The binder covers a stretch of β-strands and an adjoining loop on a DUF995 domain-containing protein from Alphaproteobacteria, a surface where nonpolar side chains lie among lysines and acidic residues.

The target's sequence: MDIMKKLFFLSLFLISNLLQAKDFELEIFSTTDKRDLNLFEYSDILTYRQFKGAGNWKDSLGDWGKINCAGSHTIIKGKGTVLKNYCKGTNKDGNVFWLMMDRESDNFDTGIGKIRFEKGTGKFEKYEGINCVYAISFLPKGEGSFIKAKCKLNK

The starting design, a helical minibinder of 70 residues: SLIEALKRRLGNFDDEDVEFLLEQFGGEVDEAESTGMSDEEKADIIIKAAKLILTGEADDFEDAFAKILR

Folding the sequences together gives this model.
Amino acid sequence: MDIMKKLFFLSLFLISNLLQAKDFELEIFSTTDKRDLNLFEYSDILTYRQFKGAGNWKDSLGDWGKINCAGSHTIIKGKGTVLKNYCKGTNKDGNVFWLMMDRESDNFDTGIGKIRFEKGTGKFEKYEGINCVYAISFLPKGEGSFIKAKCKLNK
Amino acid sequence: SLIEALKRRLGNFDDEDVEFLLEQFGGEVDEAESTGMSDEEKADIIIKAAKLILTGEADDFEDAFAKILR
């Protein structure tokens, strides 16, 4: 393959990736008040938790706002985790989105999960059905959490 | 397969979800010195790399992979 063909294919690859790689980043910073945490230690191998969280979100598209979540987390010692978390977010203009987070692992909690935008109003109507891959990390003493996600803007 | 190994670790991910994960975090595991790795080993590396990149502890897969191998 001559050098002109290589440069042409490289250009097509870059253009194609730009057209296909329409994504954005989502960051969520939240806390859970201990009064909003219900914990049930069923046995020494299983803990079930219900929780509510509140915080702020920011995307890489220049928008940000408030977010409130409620969910459940089953932890199986030496097995894994099942988590579902339902969130409602707003931006500074009053547009609303609803998203669900879930995380499931056989062996242990990987901290990697899926976000799905379920519904939106105004500018967020275009987000309906968008999926993201996220990671979660915690502030010291477990007082807060950070979720960072990559979201596929084109489905 | 690598897709099935990832799905065993991420029980809520379908094929499209795994393909997106691989697109964002996984392409270089096939190109690096990964010949001889099982699909299970590759899946473990990709999941660790995704977490490092998303949390900002690594810049990209190459950086993440180097940190994982240390």

Every structure and outcome here is computed, so each judgment of binding reflects a modelled interface and no measurement.

At the outset, the binder's loop from L10 to F13 lies against target D102, E104, I112 to K114 and V133. Helix 2 reaches target D23, K114, V133, K150 and K152, while helix 4 covers target T110, I112, V133 to A135, K148 and A149. Each mutant is made from, and compared with, the best design so far, called the parent.

What happens when the binder's loop takes the substitution N12V?

Prediction: The modelled interface improves. N12 hydrogen-bonds to target D102, whereas valine gives up that bonding and rests against D102, R103 and E104. Binder R9 also gains a salt bridge to target D106. A compact, branched side chain may fit this strand better than an amide does. N12V is carried forward.

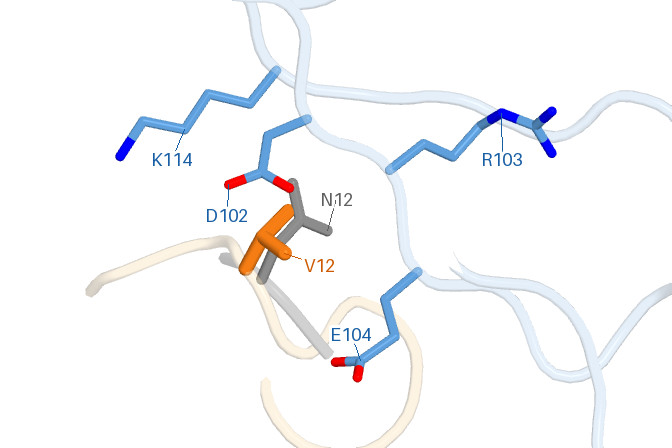
N12V beside target D102, R103, E104 and K114, with the old side chain gray, the new one orange and target residues blue. Here and below, any dashes link polar atoms that lie close in one sampled model; a bond that most other predictions lack is treated as absent in the text.

How does the binder fare with R9N, V12W and Q24W together?

Prediction: It is predicted to bind far more weakly. In helix 1, N9 cannot keep the salt bridge to target D106. In helix 2, W24 trades a hydrogen bond to target D23 for contact with K150 and C151. W12 reaches target K114, but binder D17 stops packing there, suggesting that the added bulk disturbs its neighbours.

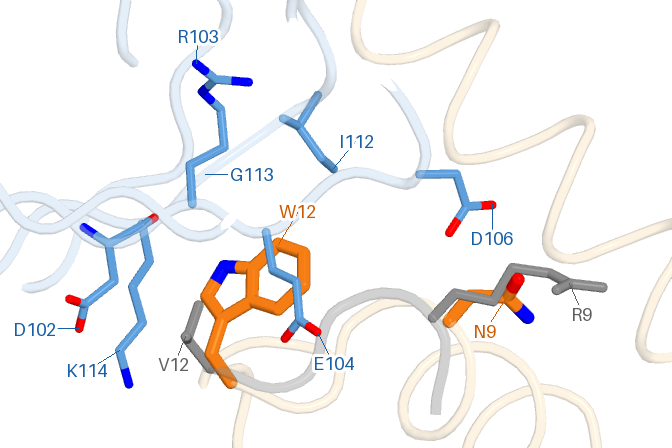
V12W and R9N with target D102 to E104, D106 and K114.

What about F20Y in helix 2, K51Y in helix 4 and E57Q in a loop?

Prediction: This mutant outperforms the parent in silico. Y20 keeps the phenylalanine's contacts and adds hydrogen bonds to target D23 and the backbone of C151 and K152. Where K51 only grazed the surface, Y51 lies against target T110, G111, I112 and A135 and hydrogen-bonds to the I136 backbone. Q57 makes no lasting contact, so the tyrosines, each pairing a ring with a hydroxyl, probably explain the gain. All three substitutions are kept.

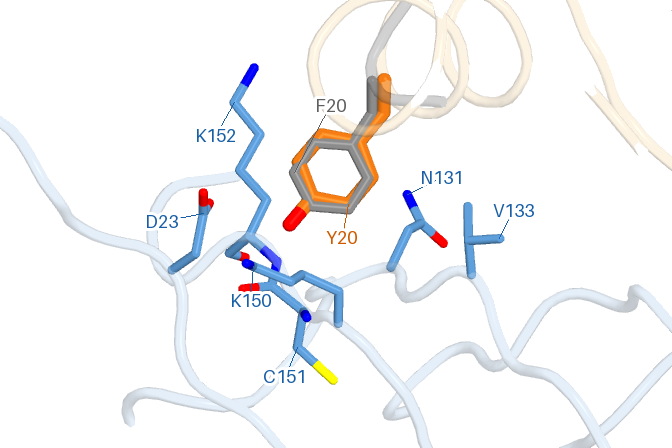
F20Y among target D23, V133 and K150 to K152.

Suppose helix 2 receives L21K alone. What follows?

Prediction: Predicted affinity decreases sharply. L21 rests on target V133, and with lysine there the binder can no longer be placed with confidence. The likely cause is the cost of burying a charge against a nonpolar side chain.

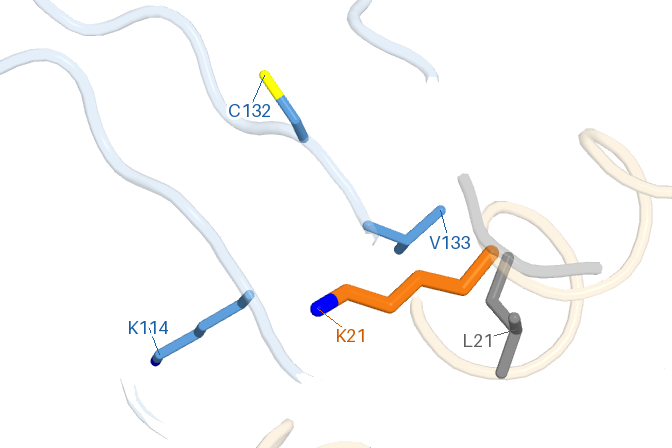
L21K near target K114, C132 and V133.

Where do L10H, Y20E and L54K take the design?

Prediction: The modelled interface deteriorates severely, leaving no reliable binding arrangement. In the parent, L10 touches target I112, Y20 bonds to target D23, and L54 covers target V133 to A135. Polar replacements plausibly spoil this packing, and D23 might repel glutamate, but the effects cannot be separated.

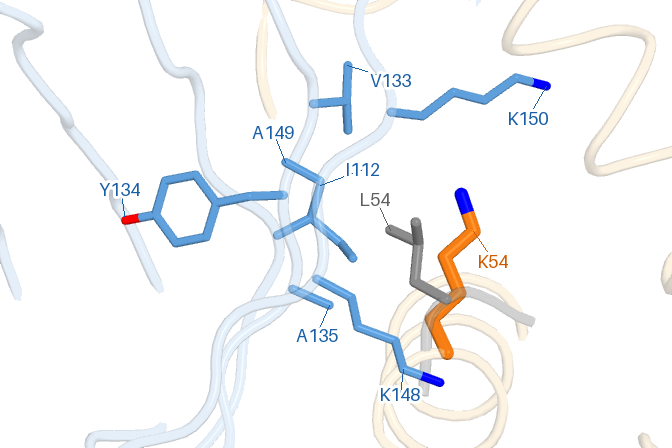
L54K with target V133 to A135 and K148 to K150.

What would you expect from F25Y in helix 2 with I47S and A50F in helix 4?

Prediction: The predicted effect is strongly negative. Y25 loses the contact with target V133, and the small S47 gives up most of isoleucine's contact with target T110 and I112. F50 does reach target I112 and V133, but the binder shifts and its Y20 lets go of target K150 and C151. The new ring may act as a wedge.

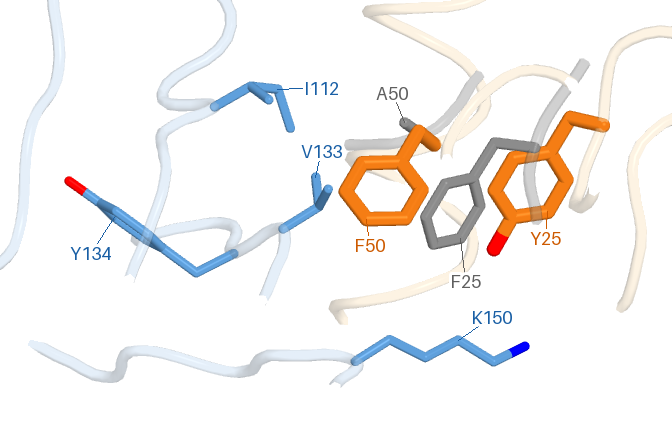
A50F and F25Y beside target I112, V133, Y134 and K150.

And if A50F comes with V12I and L54V?

Prediction: The mutant underperforms in silico by a wide margin. I12 and F50 both touch more of the target than their predecessors. The shorter V54, however, leaves target V133, Y134 and A149, meeting only A135 and K148, and binder R9 loses its salt bridge. Crowding at position 50 or reduced reach at 54 could be responsible.

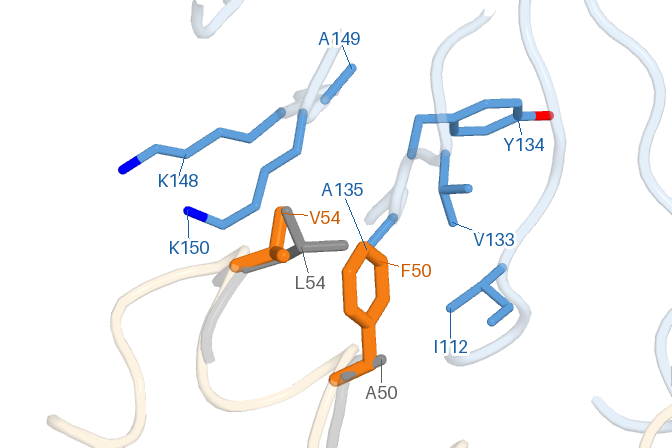
L54V and A50F with target I112, V133 to A135 and K148 to K150.

How do L10M, F13Y and Y20M compare with the parent?

Prediction: Much weaker binding is predicted. M10 still meets target I112, and Y13 keeps its ring contacts while adding a hydrogen bond to the target's G113 backbone. M20 lies toward target N131 and C132, without tyrosine's hydrogen bonds to D23, C151 and K152. That loss seems the likeliest explanation.

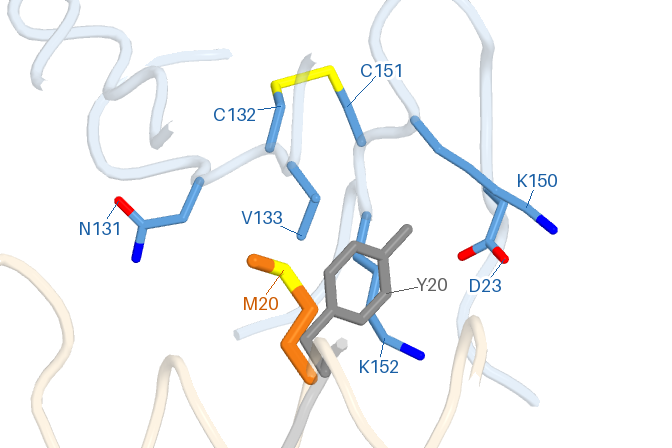
Y20M among target D23, N131 to V133 and K150 to K152.

What does D63E do in helix 5?

Prediction: Predicted affinity is essentially unchanged. Both residues are acidic, and neither holds a contact with the target. Binder L21 newly touches target I112 and binder Y51 bonds to the target's D109 backbone, without evident benefit. The parent stays.

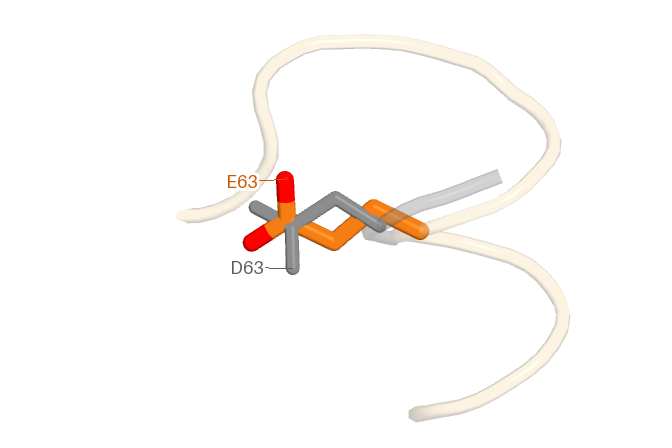
D63E, with no target residue near enough to draw.

What comes of combining L10F, V12W and A50Q?

Prediction: Predicted affinity decreases steeply, and the binder's placement becomes uncertain. The parent has L10 on target I112, V12 on target D102 and K114, and A50 just brushing target I112. Each replacement is larger, so crowding is plausible, though no dependable structure shows it.

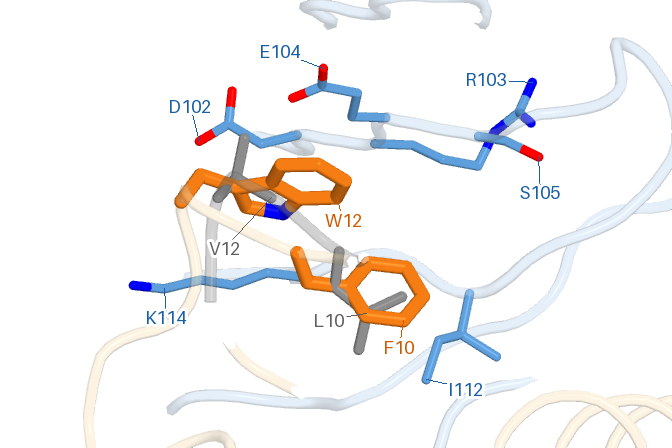
V12W and L10F near target D102 to S105, I112 and K114.

How does the design respond to L69S, near the end of helix 5?

Prediction: The predicted effect is about neutral. Neither leucine nor the smaller, polar serine engages the target steadily, which probably explains the indifference. This mutant is not kept.

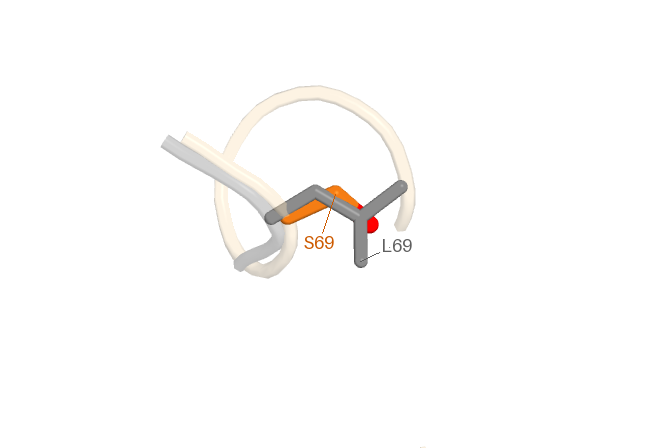
L69S, with no target residue within drawing range.

What about E16D and D17N in helix 2, together with Y51K?

Prediction: The modelled interface deteriorates. Position 16 makes no stable contact either way, but neutral N17 loses the salt bridge to target K114. K51 retains only target I112, giving up tyrosine's broader packing and its bond to the I136 backbone. Either loss could matter, as could binder E23 now sitting near the like-charged target D23.

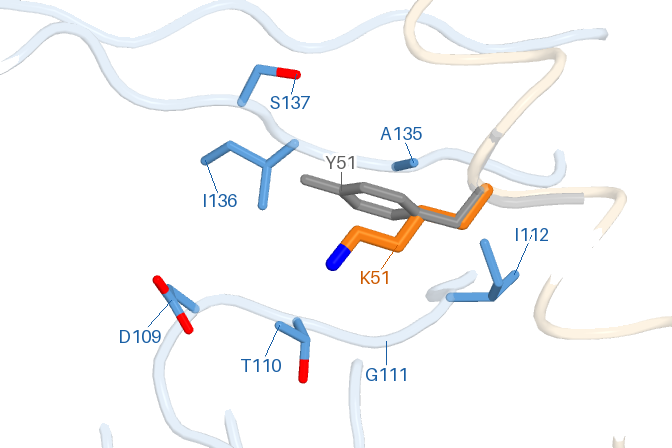
Y51K beside target T110 to I112, A135 and I136.

What is the result of L10H, F13L and Y20F?

Prediction: This design is predicted to bind much more weakly. F20 preserves the ring's packing but, lacking a hydroxyl, loses the hydrogen bonds to target D23, C151 and K152. L13 leaves target V133 and only skims G113 and K114. H10 gains a bond to the target's I112 backbone, while binder Y51 stops packing on G111 and I112. The cost may well be shared.

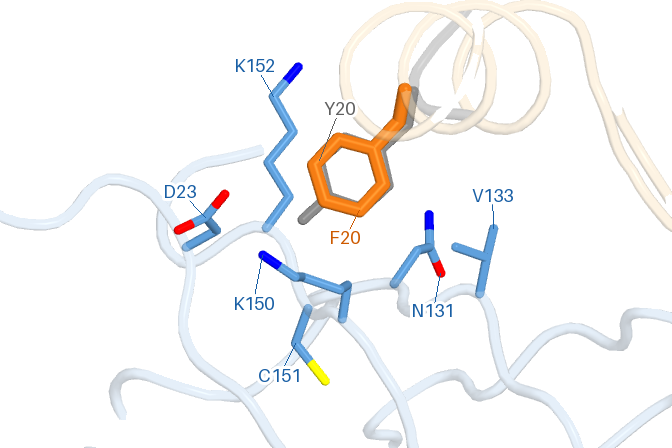
Y20F with target D23, V133 and K150 to K152.

How do L10A, L21N and Y51I play out?

Prediction: The mutant greatly underperforms in silico, and no trustworthy complex emerges. The parent's L10 and Y51 both touch target I112, and its L21 touches target V133. Smaller or more polar side chains presumably leave this nonpolar patch poorly covered.

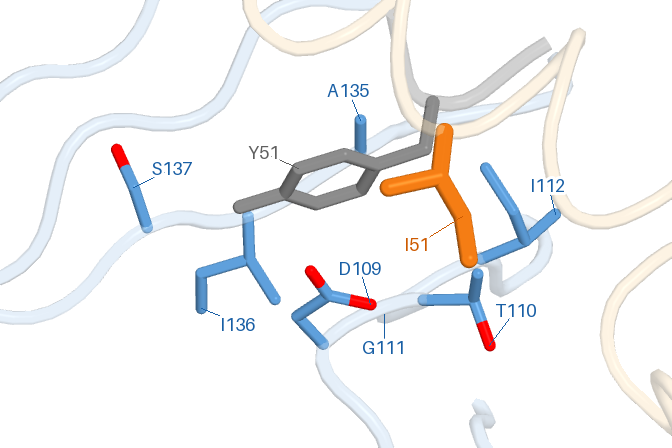
Y51I laid onto the parent's pose, with target T110 to I112 and A135 to S137.

What happens with G11P in the loop, L21M and L69S?

Prediction: Predicted affinity increases. P11 rests on target E104, which glycine hardly reached, and proline may also stiffen the loop. M21 stays nonpolar but only brushes target I112 and V133, and binder R9 loses its salt bridge to target D106. L69S was neutral alone, so the gain probably comes from one or both of the others. All three enter the parent.

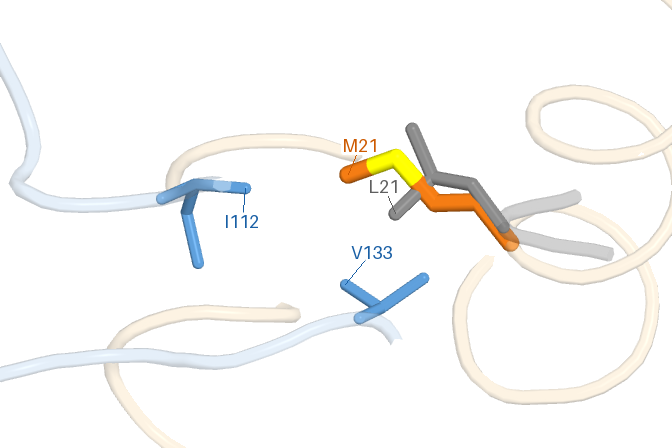
L21M beside target I112 and V133.

Where do F13L, E16I and D17T lead?

Prediction: The predicted effect is negative. L13 keeps target K114 but loses G113 and V133. Removing the acids breaks the salt bridges from E16 to target K152 and from D17 to target K114, along with D17's hydrogen bond to target N131. Both lost ring packing and lost charge pairing may contribute.

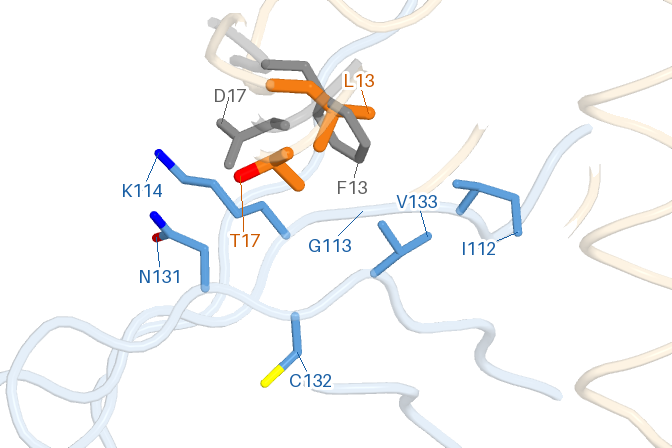
F13L and D17T with target I112 to K114 and N131 to V133.

What should we expect of V12T, Y20V and L54A?

Prediction: The modelled interface deteriorates drastically, with no convincing placement of the binder. Valine cannot supply Y20's hydrogen bonds to target D23 and C151, alanine lacks L54's reach across target V133 to A135, and threonine adds polarity where V12 met target D102 and R103. Several footholds probably weaken at once.

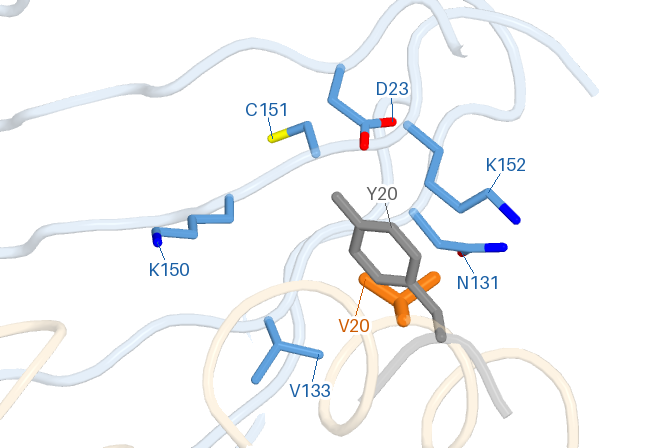
Y20V among target D23, V133 and K150 to K152.

How about L10F, Y51K and S69L?

Prediction: The mutant underperforms the parent in silico. F10 still contacts target I112, and position 69 remains off the interface. K51 hydrogen-bonds to the target's T110 backbone but forfeits tyrosine's packing on G111, I112 and A135 and its bond to I136. A flexible chain appears to cover this site less well than a ring.

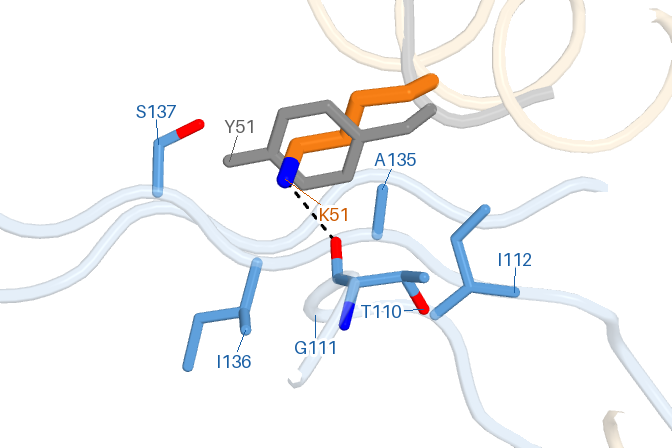
Y51K near target T110 to I112 and A135 to S137.

What do L6I in helix 1, V18A in helix 2 and M37L in a loop bring?

Prediction: The design is predicted to bind more tightly. None of these positions steadily touches the target before or after, although binder M21 now settles on target V133. Repacking within the binder is possible, but the contacts do not establish the cause. All three substitutions are retained.

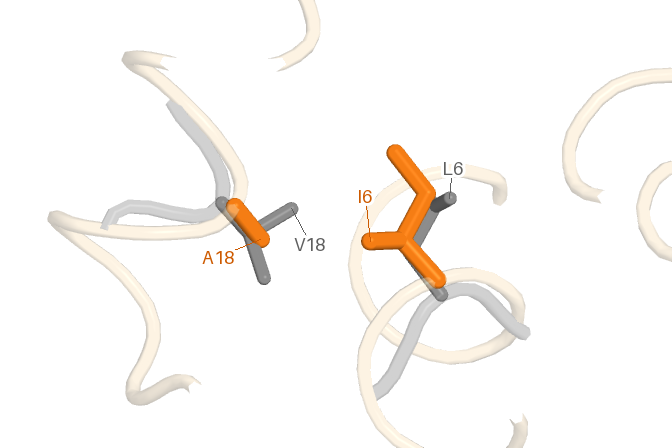
L6I and V18A, with no target residue close enough to show.

This mutant is the best design overall, far outperforming the start in silico with a confidently modelled interface. It carries L6I, G11P, N12V, V18A, F20Y, L21M, M37L, K51Y, E57Q and L69S.

Its sequence: SLIEAIKRRLPVFDDEDAEYMLEQFGGEVDEAESTGLSDEEKADIIIKAAYLILTGQADDFEDAFAKISR

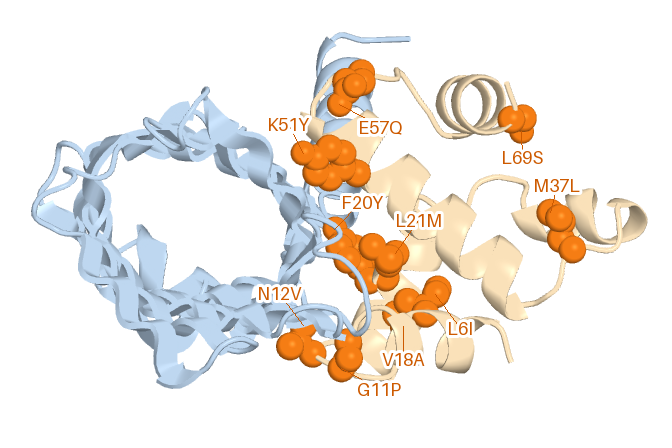
The whole final complex, with the target pale blue, the binder pale orange and side chains that differ from the start as orange spheres.

What, then, does this target want from a binder? The predictions favor nonpolar cover over target I112 and V133 to A135, supplied by binder L10, F13, M21, F25, I47 and L54. They favor tyrosines that both pack and hydrogen-bond: Y20 at target D23 and C151, and Y51 at target I112 and I136. They also favor a compact P11 and V12 against target E104 and D102, and an acidic D17 opposite target K114.

The predictions argue most directly against lysine at binder position 21. On the less certain evidence of combined substitutions, they also discourage replacing either tyrosine, shrinking F13 or L54, neutralizing D17, and putting bulky side chains at positions 12 or 50.